The surface this nanobody covered was a helical face of Csm2, a type III-A CRISPR-associated protein from Thermotogota. An acidic stretch near the target's N terminus lay beside a C-terminal helix that mixed hydrophobic side chains with lysines.

The target sequence: MNLSSMDFEDIEKRAQDIVEKLSGGKGDGQGYSSFVRNLYDIVRKINYTGNASIVKAKILLLYHISRKMDKKGKEEKKTLEELRKVLIGACNEMIEAGDEKKEEIFNKLKIFLQALIAGMKYKEVMNTMSRGR

The starting nanobody: QVQLQESGGGLVQAGGSLRLSCAASGSTSNIIYTGWYRQAPGKEREFVAAIIVFSTKYYADSVKGRFTISRDNAKNTVYLQMNSLKPEDTAVYYCAVFTIDDVDEDYWGQGTQVTVSS

Nobody measured binding here, so every structure and outcome you will meet was computed. Residues were numbered sequentially along each chain, without an antibody scheme. Each variant carried one edit to the best design so far, which I'll call the parent.

We began with binder tyrosine 58 to leucine, in CDR2. The tyrosine hydrogen-bonded to target Gln16 and rested against target Tyr122. In silico, the variant's affinity declined steeply relative to the parent. It could not be placed reliably on the target, which suggested that leucine was a poor substitute for the ring and its hydroxyl.

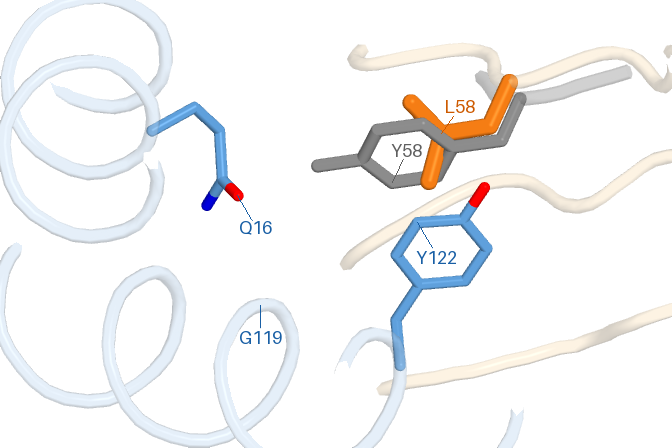
Tyrosine 58 to leucine, with the old side chain gray, the new one orange, and target Gln16, Gly119 and Tyr122 blue. The close-ups each come from a single predicted structure, whose polar contacts are dashed; the discussion ignores those that don't recur across predictions.

Next came binder threonine 56 to aspartate, also in CDR2, where backbone and side chain both hydrogen-bonded to target Glu12. Relative to the parent, the edit was predicted to strongly disfavor complex formation. No dependable binding arrangement emerged, probably because the new carboxylate repelled the glutamate.

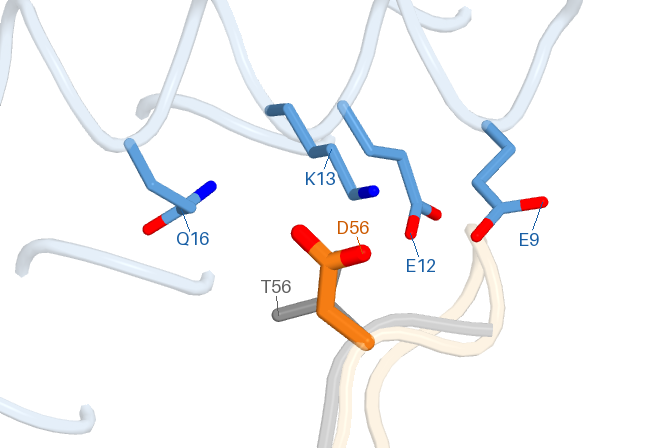
Threonine 56 to aspartate, laid onto the parent's pose, with target Glu9, Glu12, Lys13 and Gln16.

Binder isoleucine 52 to leucine changed a CDR2 residue lying against target Gln16 and Ala118. Placed in the parent, it seemed favorable to modelled binding, and this variant became the new parent. Leucine kept both partners, while binder Val53 gained a backbone hydrogen bond to target Glu12 and lost touch with target Ile111. Moving the side chain's branch point may have let the loop settle better.

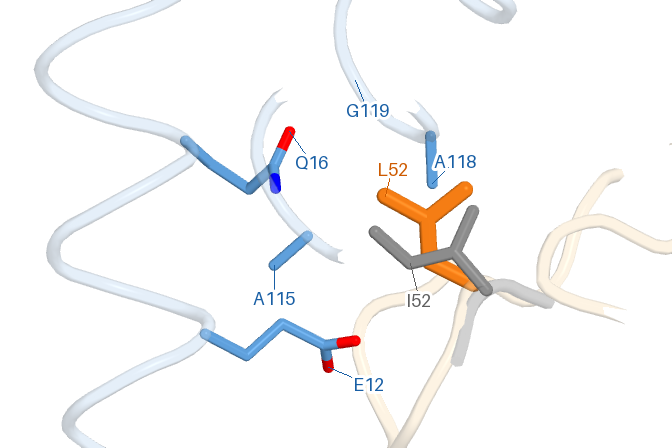
Isoleucine 52 to leucine, with target Glu12, Gln16, Ala115, Ala118 and Gly119.

In CDR3, binder aspartate 106 to proline replaced a salt-bridge partner of target Lys121. Afterward, the binder was predicted to hold on about as tightly as the parent, which was retained. Proline made no lasting contact, but binder Val103 gained a backbone hydrogen bond to that lysine and touched target Ile117. Those gains may have offset the missing bridge and some packing lost elsewhere.

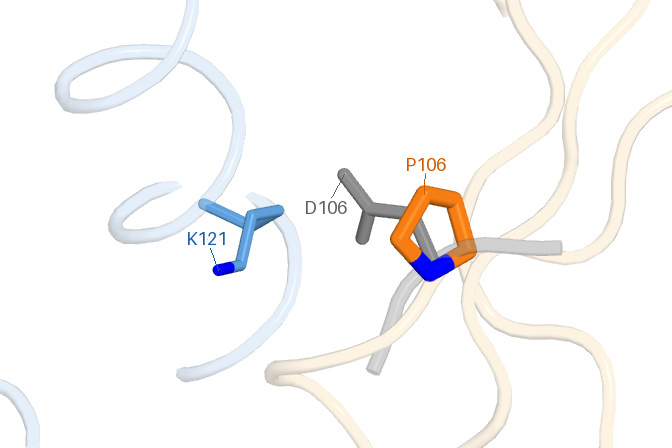
Aspartate 106 to proline, with target Lys121.

Binder threonine 56 to aspartate then returned, now alongside Leu52, with the threonine hydrogen-bonded to and pressed against target Glu12. The model suggested that it severely hindered recognition of the target. Again no convincing complex formed, consistent with repulsion between neighboring acids.

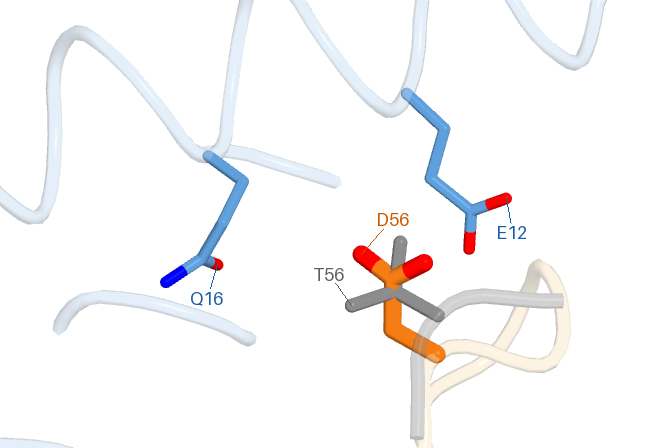
Threonine 56 to aspartate, with target Glu12 and Gln16.

Binder valine 103 to phenylalanine enlarged a CDR3 residue that met target Arg37 through packing and a backbone hydrogen bond. The computed verdict was a probable wash, so valine stayed. The ring kept those contacts and reached target Ile117, an addition that apparently counted for little.

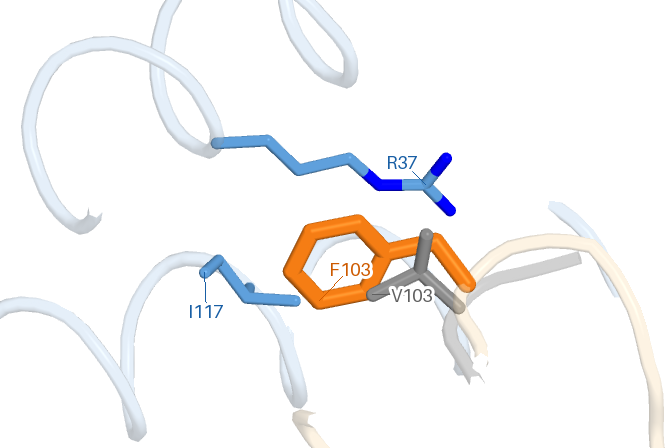
Valine 103 to phenylalanine, with target Arg37 and Ile117.

With binder tyrosine 58 to methionine, a flexible chain replaced a ring that, in this parent, leaned on target Tyr122. In silico, affinity fell far below the parent's. The variant found no trustworthy placement, so hydrophobicity alone seemed insufficient here, as it had with leucine.

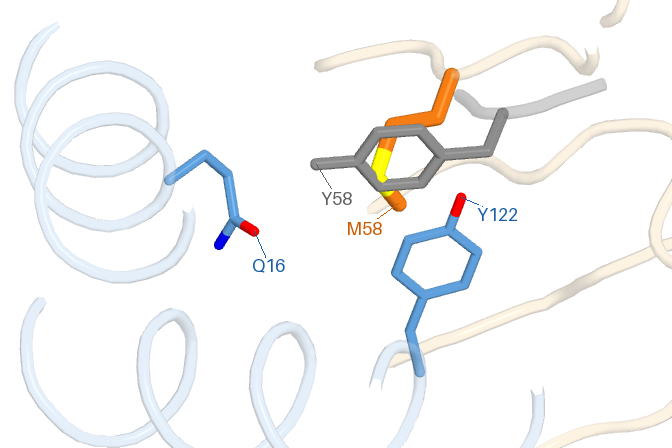
Tyrosine 58 to methionine, with target Gln16 and Tyr122.

Binder tyrosine 58 to aspartate put a charge where the ring had met target Tyr122. Relative to the parent, this was predicted to heavily disfavor complex formation. The binder shifted, and aspartate touched and hydrogen-bonded to that target tyrosine while forming a salt bridge with target Lys123. Binder Phe47, meanwhile, lost target Val125. The new polar contacts apparently could not replace a broad aromatic face.

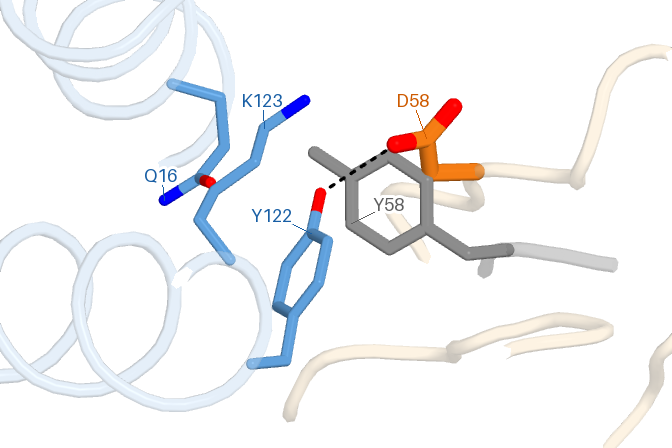
Tyrosine 58 to aspartate, with target Gln16, Tyr122 and Lys123.

Back in CDR3, binder phenylalanine 98 to threonine removed a ring that contacted target Ile117 and Lys121. In the parent, the edit appeared favorable to predicted binding, and it was carried forward. Threonine touched only the lysine, so the contacts did not explain the gain. Perhaps a smaller residue fitted more easily.

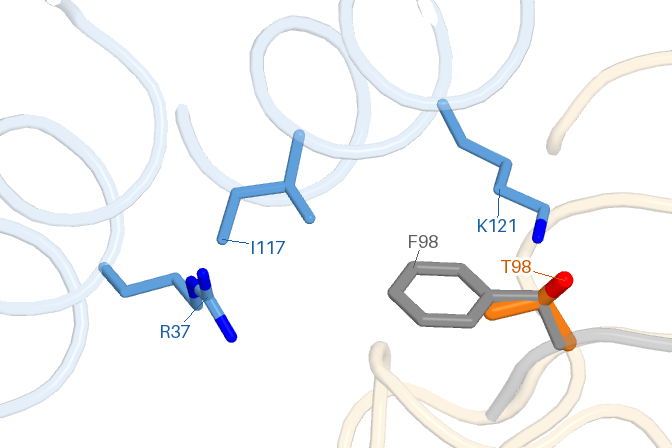
Phenylalanine 98 to threonine, with target Arg37, Ile117 and Lys121.

In CDR1, binder tyrosine 33 to asparagine shortened a side chain spanning target Lys121, Tyr122 and Val125. After this edit, the binder was expected to hold on far more loosely than the parent. Asparagine kept only target Tyr122, adding a hydrogen bond to it. Other binder residues gained contacts too, but these presumably failed to make up for the ring's wide coverage.

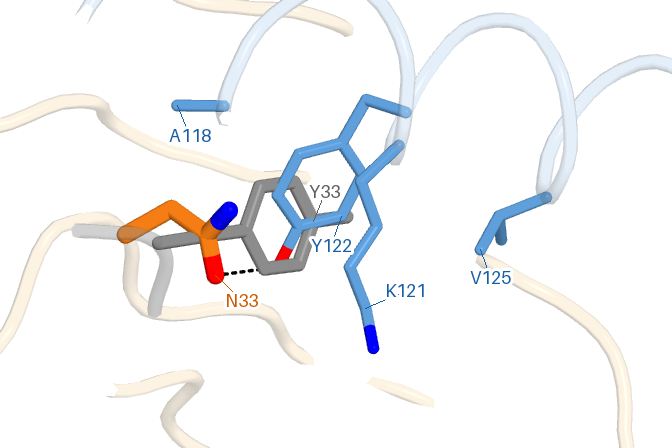
Tyrosine 33 to asparagine, with target Ala118, Lys121, Tyr122 and Val125.

Binder threonine 56 to serine took a methyl group from a residue that hydrogen-bonded to target Glu12 and nestled against both it and target Gln16. The model suggested that this hindered recognition relative to the parent. Serine preserved the glutamate contacts but no longer reached the glutamine, hinting that this bit of packing mattered.

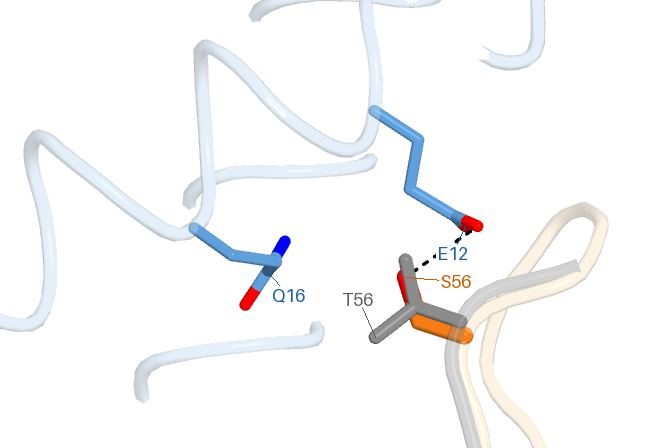
Threonine 56 to serine, with target Glu12 and Gln16.

Binder threonine 98 to lysine altered the residue resting on target Lys121. Against the parent, the computed verdict was a probable impairment, and a large one. The new lysine still touched the target's, bringing positive charges close together, and their repulsion was the likely cause.

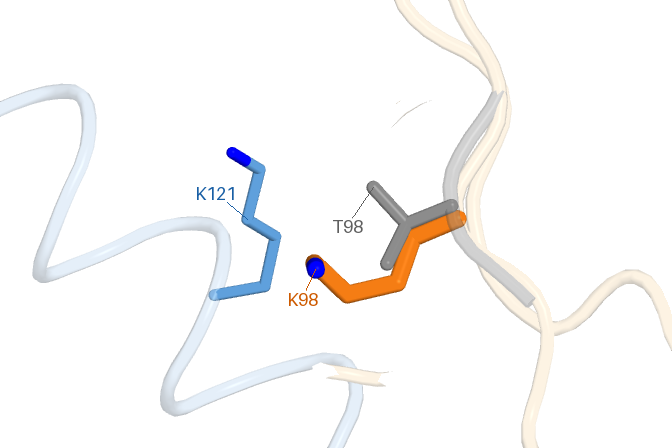
Threonine 98 to lysine, with target Lys121.

Binder leucine 52 to proline revisited the contact with target Gln16 and Ala118. In silico, affinity dropped sharply from the parent's. No reliable complex was obtained, possibly because proline constrained the CDR2 backbone and lacked leucine's reach.

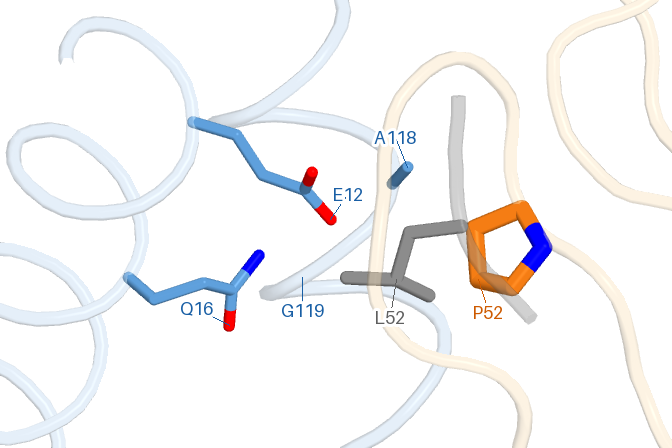
Leucine 52 to proline, with target Glu12, Gln16, Ala118 and Gly119.

Binder threonine 98 to isoleucine removed the hydroxyl from the side chain touching target Lys121. Relative to the parent, it seemed to leave modelled complex formation unaffected, and threonine stayed. Isoleucine made the same contact, suggesting that a compact, branched, uncharged shape mattered more than polarity.

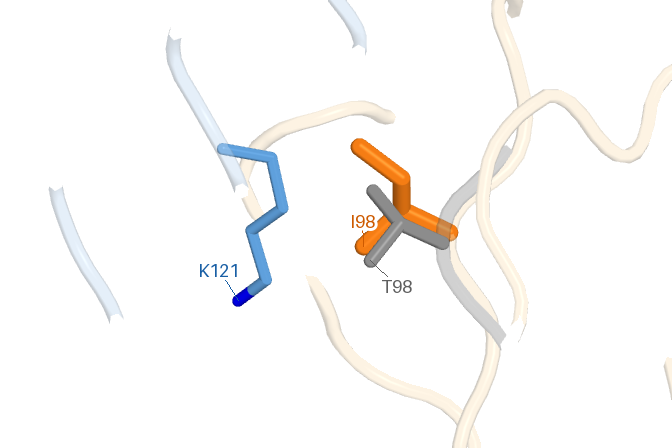
Threonine 98 to isoleucine, with target Lys121.

Binder threonine 56 to arginine put a long, positive side chain where threonine had engaged target Glu12 and Gln16. In the parent, it seemed inconsequential for predicted binding and was not kept. Arginine retained the backbone hydrogen bond and lay against both residues, but formed no salt bridge. The side-chain hydrogen bond was gone, and was apparently dispensable when packing and a compatible charge were present.

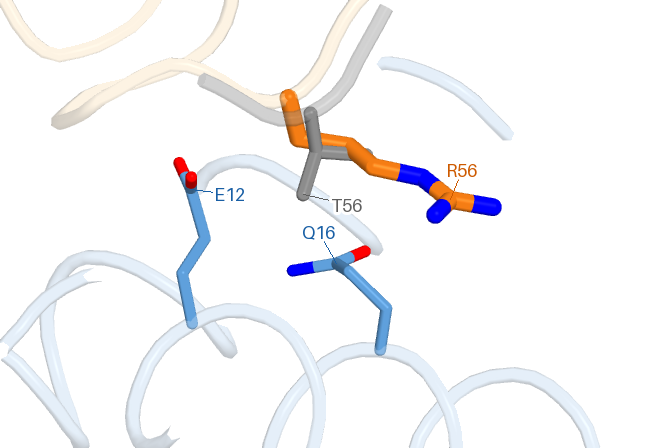
Threonine 56 to arginine, with target Glu12 and Gln16.

Binder phenylalanine 54 to valine trimmed a CDR2 residue that touched target Phe8 and Glu12, with a backbone hydrogen bond to the latter. Afterward, the binder was predicted to hold on more tightly than the parent, and the edit was kept. Valine preserved those contacts and added target Glu9, while binder Val53 reached target Ala115. The smaller side chain may have let the loop sit closer.

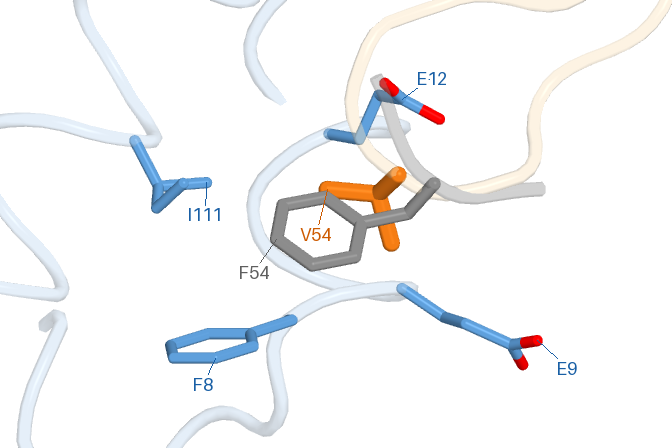
Phenylalanine 54 to valine, with target Phe8, Glu9, Glu12 and Ile111.

That variant was the best overall, with predicted binding far better than the starting design's. It combined isoleucine 52 to leucine, phenylalanine 98 to threonine and phenylalanine 54 to valine.

The final nanobody: QVQLQESGGGLVQAGGSLRLSCAASGSTSNIIYTGWYRQAPGKEREFVAAILVVSTKYYADSVKGRFTISRDNAKNTVYLQMNSLKPEDTAVYYCAVTTIDDVDEDYWGQGTQVTVSS

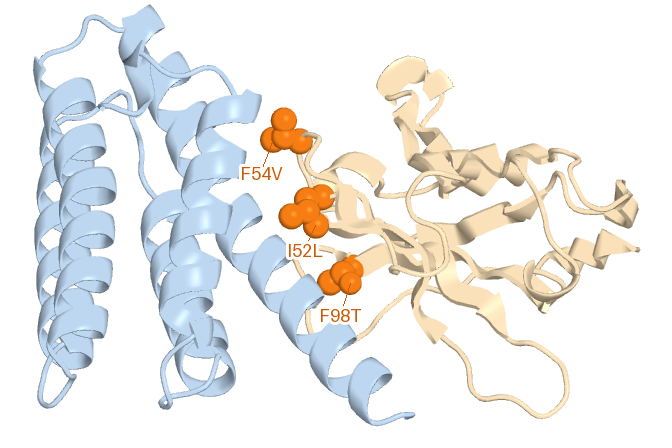
The final complex, with the target pale blue, the binder pale orange, and the side chains of binder Leu52, Val54 and Thr98 as orange spheres.

So what did this target want? Along its C-terminal helix, the predictions favored tyrosines at binder positions 33 and 58, both against target Tyr122. Beside target Lys121, they favored a compact, uncharged residue such as threonine or isoleucine at binder position 98. Binder Ile32, Tyr37, Phe47 and Ile100 also covered this helix, though they went untested, while positions 103 and 106 tolerated the edits tried.

Near the target's N terminus, the predictions favored a CDR2 backbone hydrogen-bonded to target Glu12, with leucine at binder position 52, a small valine at 54, and a residue at 56 that reached target Gln16, as threonine and arginine did. They argued against proline at 52, losing either tyrosine ring, and pairing like charges, whether an acid beside target Glu12 or a lysine beside target Lys121.